User: What does the starting design look like, and how does it sit on its target? The target is the archaeal large ribosomal subunit protein eL20, or possibly one domain of it, and the binder is a nanobody.

Target sequence: MLSIYRVSGKFRMGEFIQKFSIEVIAENEDKAKEYTYSILGSKHKVKRYHIWIQDIQKISPDEAEDPRVAFKYKLLTEGQIVQ

Starting nanobody: QVQLVESGGGSAQPGGSLRLSCAVSGSTLRISAMGWFRQAPGKQRELVARILVGRSKINYADSVKGRFTISRDNGWNTVYLQSNSLKPEDSAVYYCNVSARPAGSGIKFEYWGQGTQVTVSS

In silico complex, binder last:
């Protein structure tokens, strides 16, 4: 069952600590964490030990702030794909 | 590089007013929210007022309702705080906060100004 997760926290970028929030589609919280680590590592070259996830919240599509995530979720679920 | 520049702080007498401004510059951002937080010595930083862009929702701390008004320009490049009927308890460093996604990014960041001091004499 896919859900939208809002993952927030902070990561170290050189001498700076940057707060972040991201919305990901995942099967569960553990997968949502893994996707978050991958995205931050890929886009910002940040090692996992310099990423501190502070909150993970399952949200409805109506609560999503990223329209691309809301749209993708609707495509995946309105096409009745269960993965 | 994103910069938030606060202005309008300073000293006021009780019952006076100050208008704070915060200009956002440096990069193209998709703004999700803009607002003001404050922190007095020995206290935790607290929300004062915040505008959520997509929902057109405004939140105020109970302690400032009816006295403070948050607003913004049409382009979402500047957020304002009109602070009326000031009290000594309003003395604090006021921080501008912007929640936004840089262009081409799905990651929302929190951006903070350096703060501006507001002092209301007792």

Reply: The nanobody has no reliably placed position on the target. All structures and binding outcomes here are computer predictions, with no assay behind them. Residues are numbered sequentially along each chain, not by an antibody scheme. Each round makes substitutions in the best nanobody so far, called the reference, and is judged against it.

User: What does Lys57Ile+Ser99Leu do?

Reply: It gives a large predicted gain and becomes the reference. The nanobody now has a defined pose, with Leu99 in CDR3 resting against the target's Ser21 and Glu65, and Ile57 in CDR2 just grazing the target's Asp62. Leucine's added nonpolar surface may help, but neither substitution is tested alone.

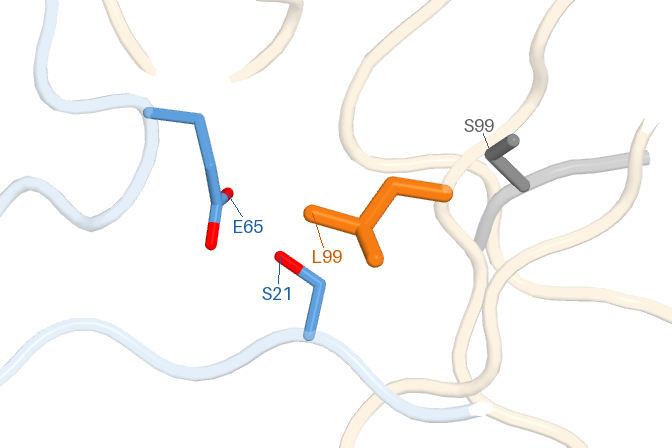
Ser99Leu is shown with target Ser21 and Glu65, with the old side chain gray, the new one orange and target residues blue. Here and below, any dashes link polar atoms that lie close in one sampled model; only those that persist from model to model count as bonds in the text.

User: And Ile107Val, in CDR3?

Reply: That is a predicted loss. Ile107 nestles among the target's Phe11, Phe20, Leu40, Lys43 and His44, where strands meet a helix. Valine picks up target Ile22 but gives up Phe20 and Lys43. One carbon shorter, it probably fills this largely hydrophobic patch less well.

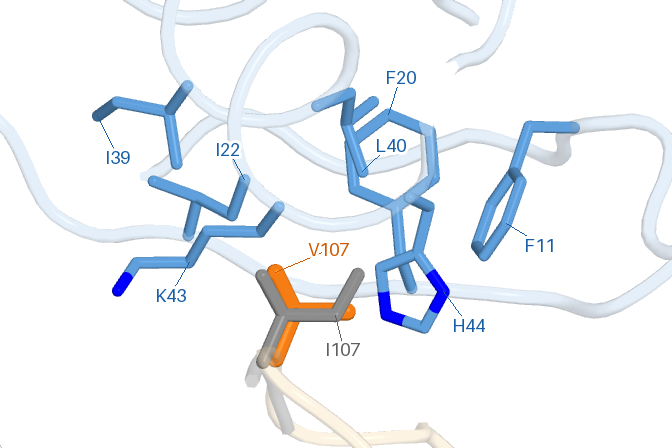
Ile107Val is shown among target Phe11, Phe20, Ile22, Leu40, Lys43 and His44.

User: What about Gly106Arg next door?

Reply: The predicted loss is large. Gly106 only brushes the target's Lys43 and His44, whereas arginine lies against target Ile22 and hydrogen-bonds to the Glu23 backbone. The nanobody moves, and its Leu52 leaves the target's Glu63 and Glu65. A long, charged side chain may be awkward here, though the contacts alone don't establish why.

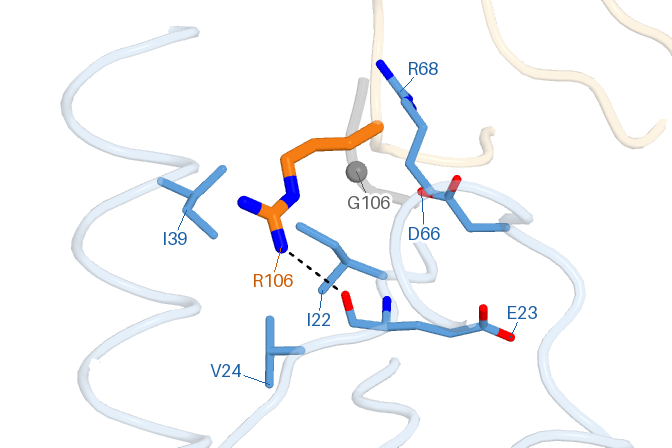
Gly106Arg is shown near target Ile22 and Glu23, with the old binder overlaid on the new pose.

User: How does Gly54Ala in CDR2 fare?

Reply: It brings a large predicted loss. Glycine's faint contact with target Pro67 disappears and the nanobody repositions, taking its Leu52 off the target's Glu63 and Glu65, although its Arg101 gains a salt bridge to Glu65. The loop may need a backbone shape that glycine adopts most easily.

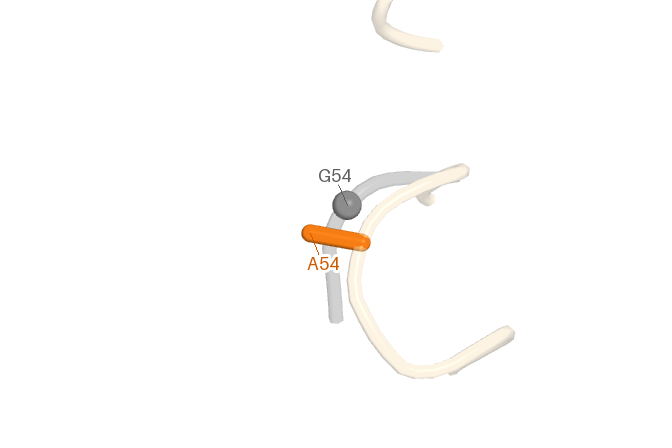
Gly54Ala is shown with the old binder overlaid on the new pose and no target residue near enough to draw.

User: What happens with Tyr111Gln in CDR3?

Reply: A large predicted loss follows. Tyrosine only skims target Gln18, and glutamine makes a hydrogen bond to target Lys19. However, the nanobody's Leu99 loses target Ser21, and its Ile107 loses target Leu40 and Lys43. The ring may support the loop's shape more than it grips the target.

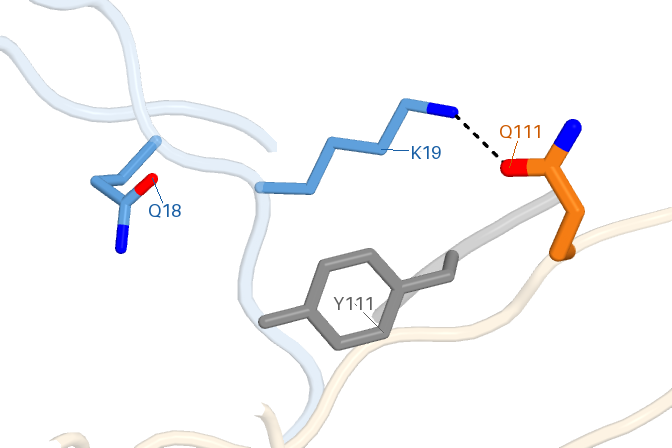
Tyr111Gln is shown beside target Gln18 and Lys19.

User: And Lys108Gly+Glu110Ser, both in CDR3?

Reply: Together they cause a large predicted loss, leaving no dependable pose. In the reference, Lys108 and Glu110 pair backbone to backbone with the target's Ser21 and Lys19, like an extra strand on a sheet. Lys108 also forms salt bridges with target Glu65 and Asp66. The pair removes those charges and may loosen the strand.

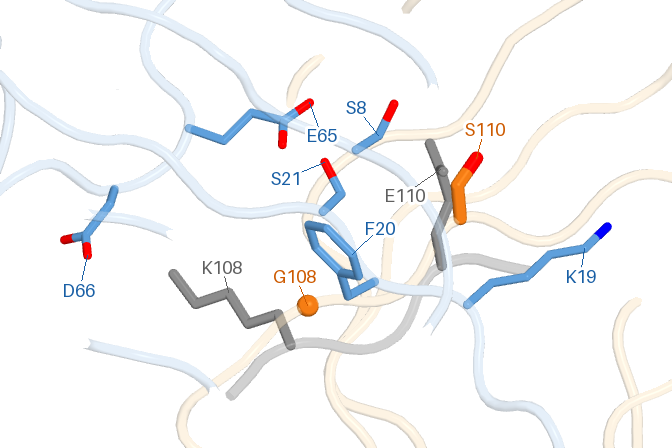
Lys108Gly+Glu110Ser is shown with target Lys19, Phe20, Ser21, Glu65 and Asp66.

User: What of Ser56Gly+Lys108Ala?

Reply: This is also a large predicted loss, with the nanobody's placement uncertain. Ser56 in CDR2 has no lasting target contact, so suspicion falls on alanine, which cannot make Lys108's salt bridges. Still, glycine could unsettle CDR2, and the effects are not separated.

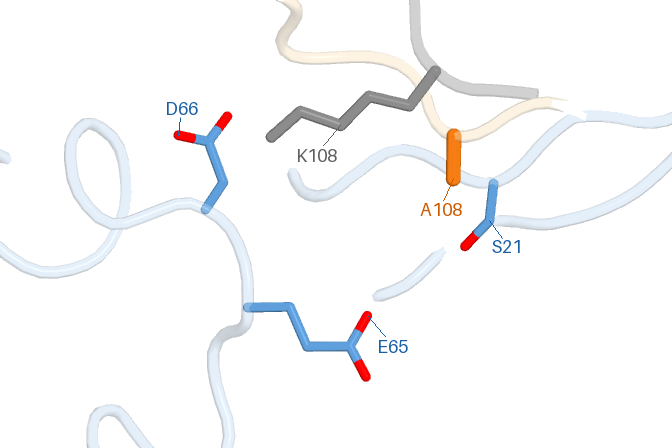
Lys108Ala is shown with target Ser21, Glu65 and Asp66.

User: How about Asn59Ala in CDR2?

Reply: It produces a large predicted loss. Asn59 hydrogen-bonds to the backbone of target Asp62, which alanine's methyl group cannot do. The nanobody's Leu52, Arg55 and Leu99 also lose contacts, suggesting that this bond helps hold the surrounding interface in place.

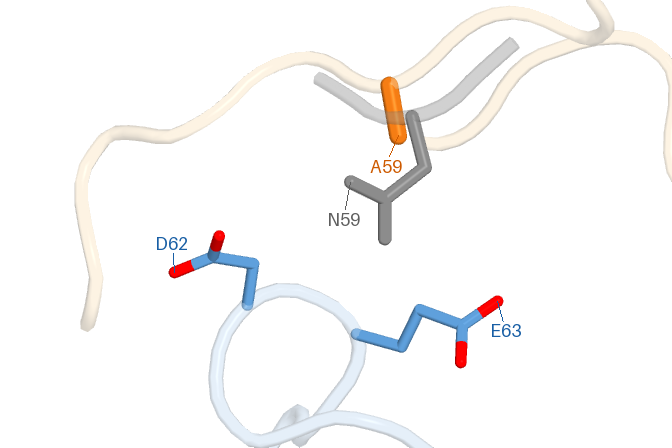
Asn59Ala is shown beside target Asp62 and Glu63.

User: What comes of Leu99Tyr+Ser105Arg in CDR3?

Reply: A large predicted loss, and no trustworthy pose. Leu99 sits against target Ser21 and Glu65, while Ser105 lightly meets target His44. Tyrosine might crowd the first site, or arginine might be repelled by the target's nearby Lys43. Either could be responsible.

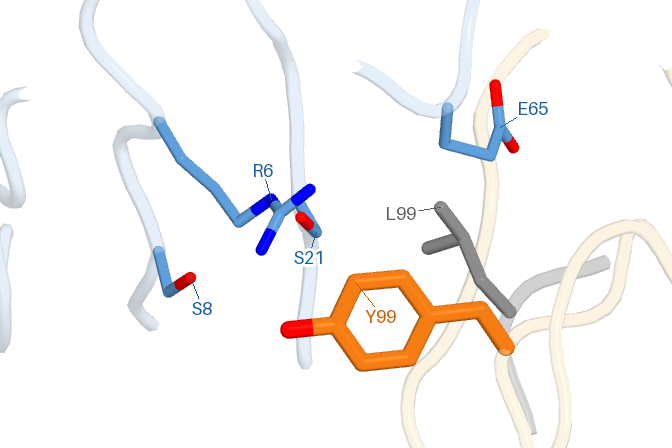
Leu99Tyr is shown with target Arg6, Ser8, Ser21 and Glu65.

User: And Leu52Ile+Gly54Ser in CDR2?

Reply: The result is a predicted loss. Ile52 keeps leucine's contacts with target Glu63 and Glu65, and Ser54 adds hydrogen bonds to Glu65's backbone and side chain. But the nanobody's Leu99 loses target Ser21 and Glu65, and its Lys108 loses the bridge to target Asp66. This fits a preference for Gly54, although isoleucine may contribute.

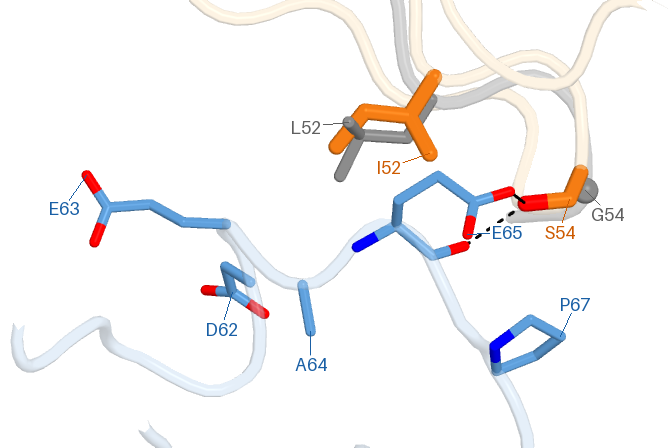
Leu52Ile+Gly54Ser is shown near target Glu63, Glu65 and Pro67.

User: What does Leu52Ala+Phe109Leu do?

Reply: It comes out as a predicted loss. Ala52 no longer reaches target Glu63 and Glu65. In CDR3, Phe109 touches the target's Phe11, Met13, Gln18 and His44, while leucine trades Met13 and His44 for Phe20. The nanobody also settles differently. Both side chains shrink, so reduced packing at either site may be the cause.

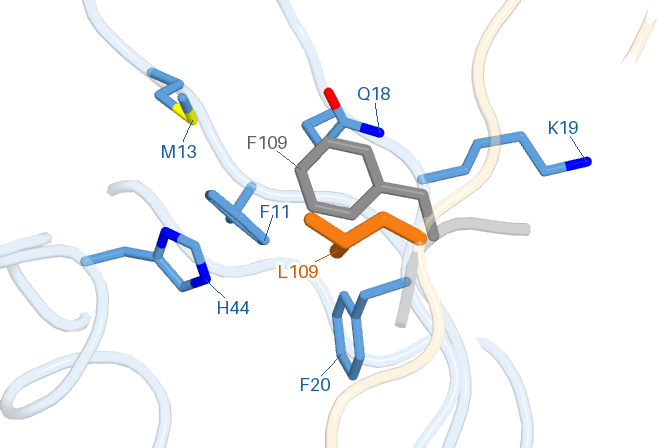
Phe109Leu is shown among target Phe11, Met13, Gln18, Phe20 and His44.

User: What about Glu110Arg alone?

Reply: The predicted loss is large, and the pose becomes indeterminate. Besides its backbone pairing, Glu110 lies along the target's Lys19, Phe20 and Ser21. Reversing its charge beside that lysine plausibly introduces repulsion.

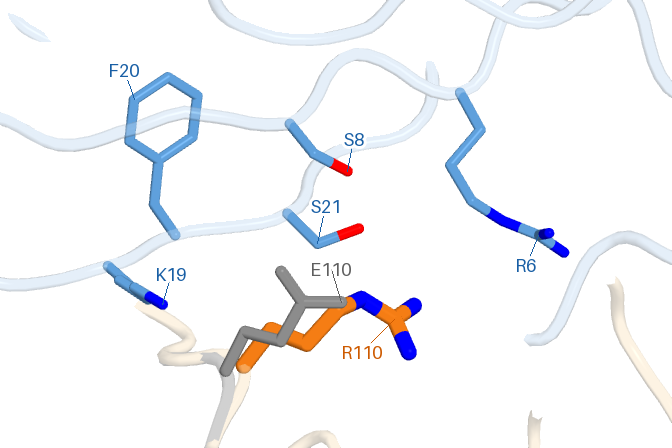
Glu110Arg is overlaid on the earlier design's pose, near target Arg6, Lys19, Phe20 and Ser21.

User: And Tyr111Ile?

Reply: Here too there is a large predicted loss. Isoleucine gives up tyrosine's light contact with target Gln18. The nanobody's Leu99 again loses target Ser21, and its Ile107 loses target Phe20 and Lys43. With polar and aliphatic replacements both doing poorly, tyrosine's ring seems to help position CDR3.

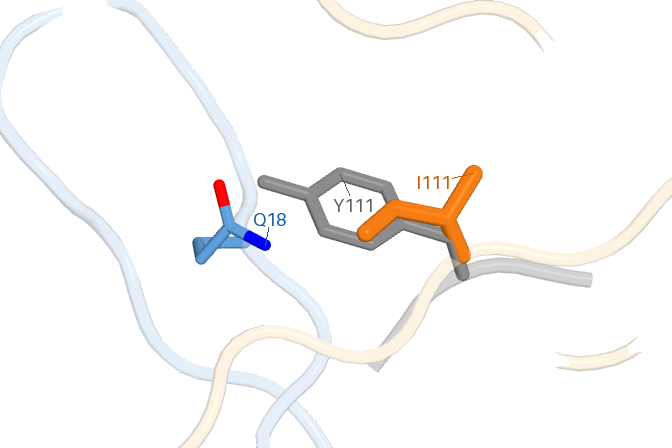
Tyr111Ile is shown beside target Gln18.

User: How does Gly106Pro+Phe109Tyr turn out?

Reply: It is a predicted gain, and the pair enters the reference. Pro106 rests on target Ile22. Tyr109 keeps target Phe11, Gln18 and His44, drops Met13, and adds a hydrogen bond to His44. The nanobody reorients, bringing its Ile107 onto target Ile39 and its Leu52 off target Glu63 and Glu65. Proline may stiffen the loop and the hydroxyl may anchor it, but their shares are unknown. Arg106 also reached Ile22, so that contact alone is not enough.

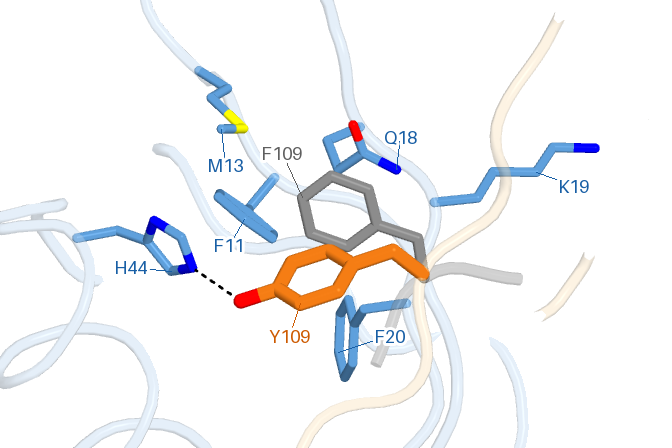
Phe109Tyr is shown among target Phe11, Met13, Gln18 and His44.

User: What happens with Tyr109Val?

Reply: It leads to a large predicted loss. Valine still touches target Phe11 and Gln18, but loses both the packing and the hydrogen bond with His44. The nanobody's Ile107 also lets go of target Lys43. A long aromatic side chain seems suited to spanning from the strands to the helix.

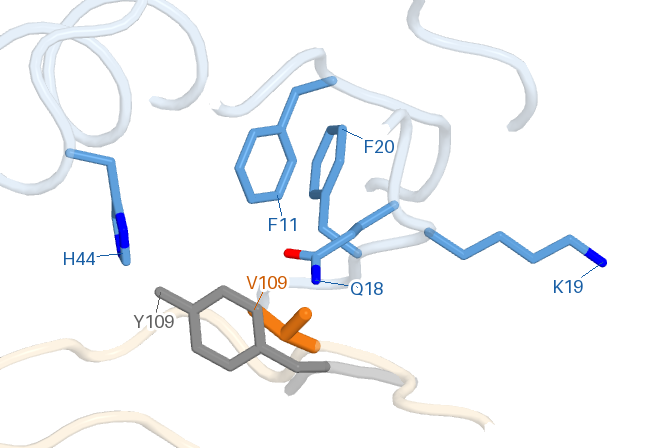
Tyr109Val is shown with target Phe11, Gln18 and His44.

User: And Ser32Arg+Ser105Thr?

Reply: That pair gives a predicted loss. In CDR1, Arg32 turns serine's slight contact with target Glu65 into a salt bridge. Thr105 still brushes target Lys43 but no longer Arg68. These contacts don't explain the result, and a new salt bridge evidently guarantees nothing.

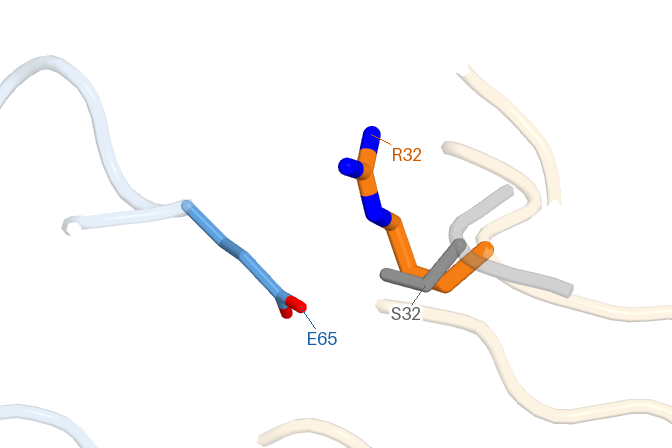
Ser32Arg is shown with target Glu65.

User: What about Lys108Ile+Tyr109Asn?

Reply: A large predicted loss results, with no convincing placement. Isoleucine cannot replace Lys108's salt bridge to target Glu65, and asparagine lacks the ring that meets target Phe11, Gln18 and His44. Given the valine result, losing Tyr109 might be enough by itself.

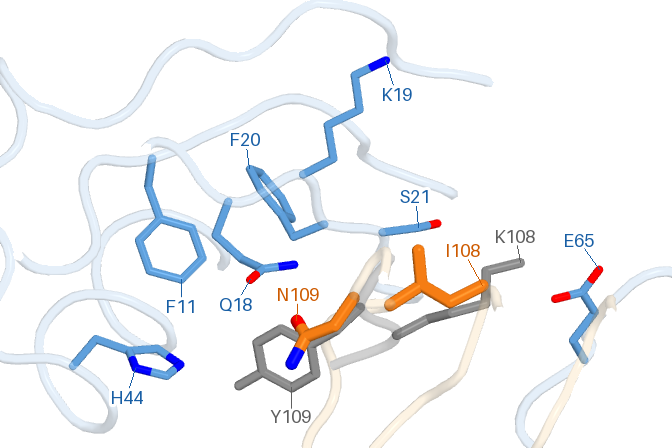
Lys108Ile+Tyr109Asn is overlaid on the earlier design's pose, near target Phe11, Gln18, Ser21, His44 and Glu65.

User: How does Ala100Leu in CDR3 fare?

Reply: It delivers a large predicted gain and becomes the reference. Neither alanine nor leucine makes a steady target contact, so the effect appears indirect, perhaps through bracing the loop. The nanobody's Ser32 now presses against target Glu65 and its Leu52 regains target Glu63, while its Pro106 leaves target Ile22 and its Tyr109 leaves target Phe11. Those exchanges don't account for the size of the gain.

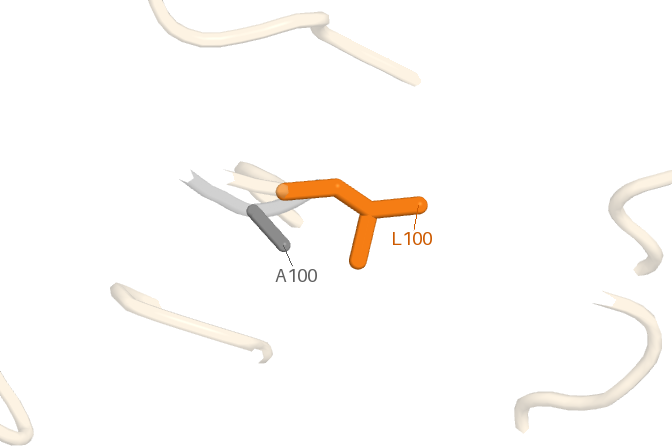
Ala100Leu is shown with no target residue near enough to draw.

User: And Ser32Ala+Lys108Ser?

Reply: The prediction is essentially unchanged, so the reference stays. Ala32 loses serine's hydrogen bond to target Glu65. Ser108 gives up lysine's salt bridges to target Glu23 and Glu65, but hydrogen-bonds to Glu65 and keeps the backbone pairing with target Ser21. A positive charge at 108 thus looks dispensable in this setting, so charge alone may not explain the earlier losses involving that position.

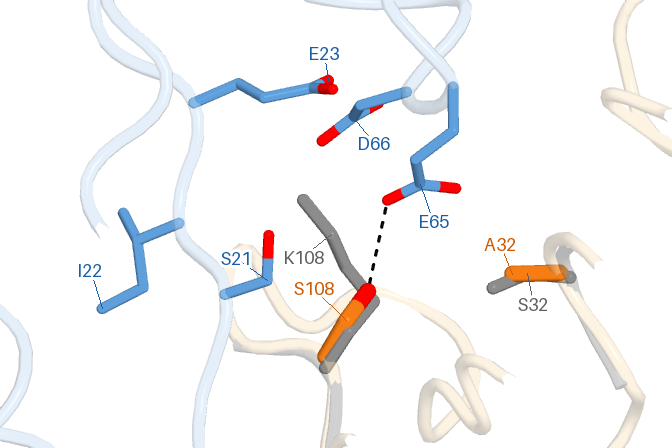
Ser32Ala+Lys108Ser is shown with target Ser21, Glu23, Glu65 and Asp66.

User: Which design is best overall?

Reply: The best carries Lys57Ile+Ser99Leu+Ala100Leu+Gly106Pro+Phe109Tyr. It shows a large predicted gain over the start, and its interface is modelled with confidence.

Final nanobody: QVQLVESGGGSAQPGGSLRLSCAVSGSTLRISAMGWFRQAPGKQRELVARILVGRSIINYADSVKGRFTISRDNGWNTVYLQSNSLKPEDSAVYYCNVLLRPAGSPIKYEYWGQGTQVTVSS

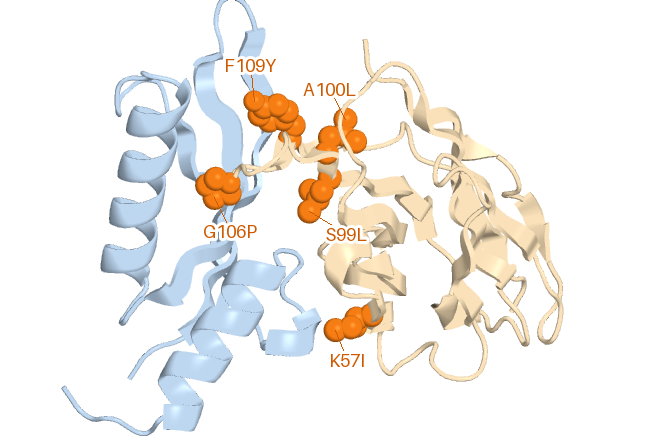
The whole final complex is shown with the target pale blue, the binder pale orange and side chains that differ from the start as orange spheres.

User: What does this target want from a binder?

Reply: The predictions favor a CDR3 that runs alongside the target's strand, with binder positions 108 and 110 pairing with the backbones of target Ser21 and Lys19. Glutamate suits 110, and 108 takes a side chain that can bond to target Glu65, either lysine or, alongside Ala32, serine. Between them, Tyr109 reaches target His44, while Ile107 fills the patch at target Ile22, Ile39, Leu40 and Lys43. Leu99 adds packing, and Leu100, Pro106 and Tyr111 probably help shape the loop.

Around the target's acidic stretch from Asp62 to Asp66, the predictions favor the binder's Asn59 for its hydrogen bond and Gly54 for its likely backbone freedom. The binder's Leu52 packs there, its Arg55 bonds to nearby backbone and its Arg101 supplies salt bridges, though the roles of these three are not isolated.

They disfavor arginine at binder positions 106 and 110, smaller side chains at 59, 107, 109 and 111, and adding a side chain at 54. New hydrogen bonds or salt bridges are not expected to pay when they come at the cost of the existing CDR3 packing.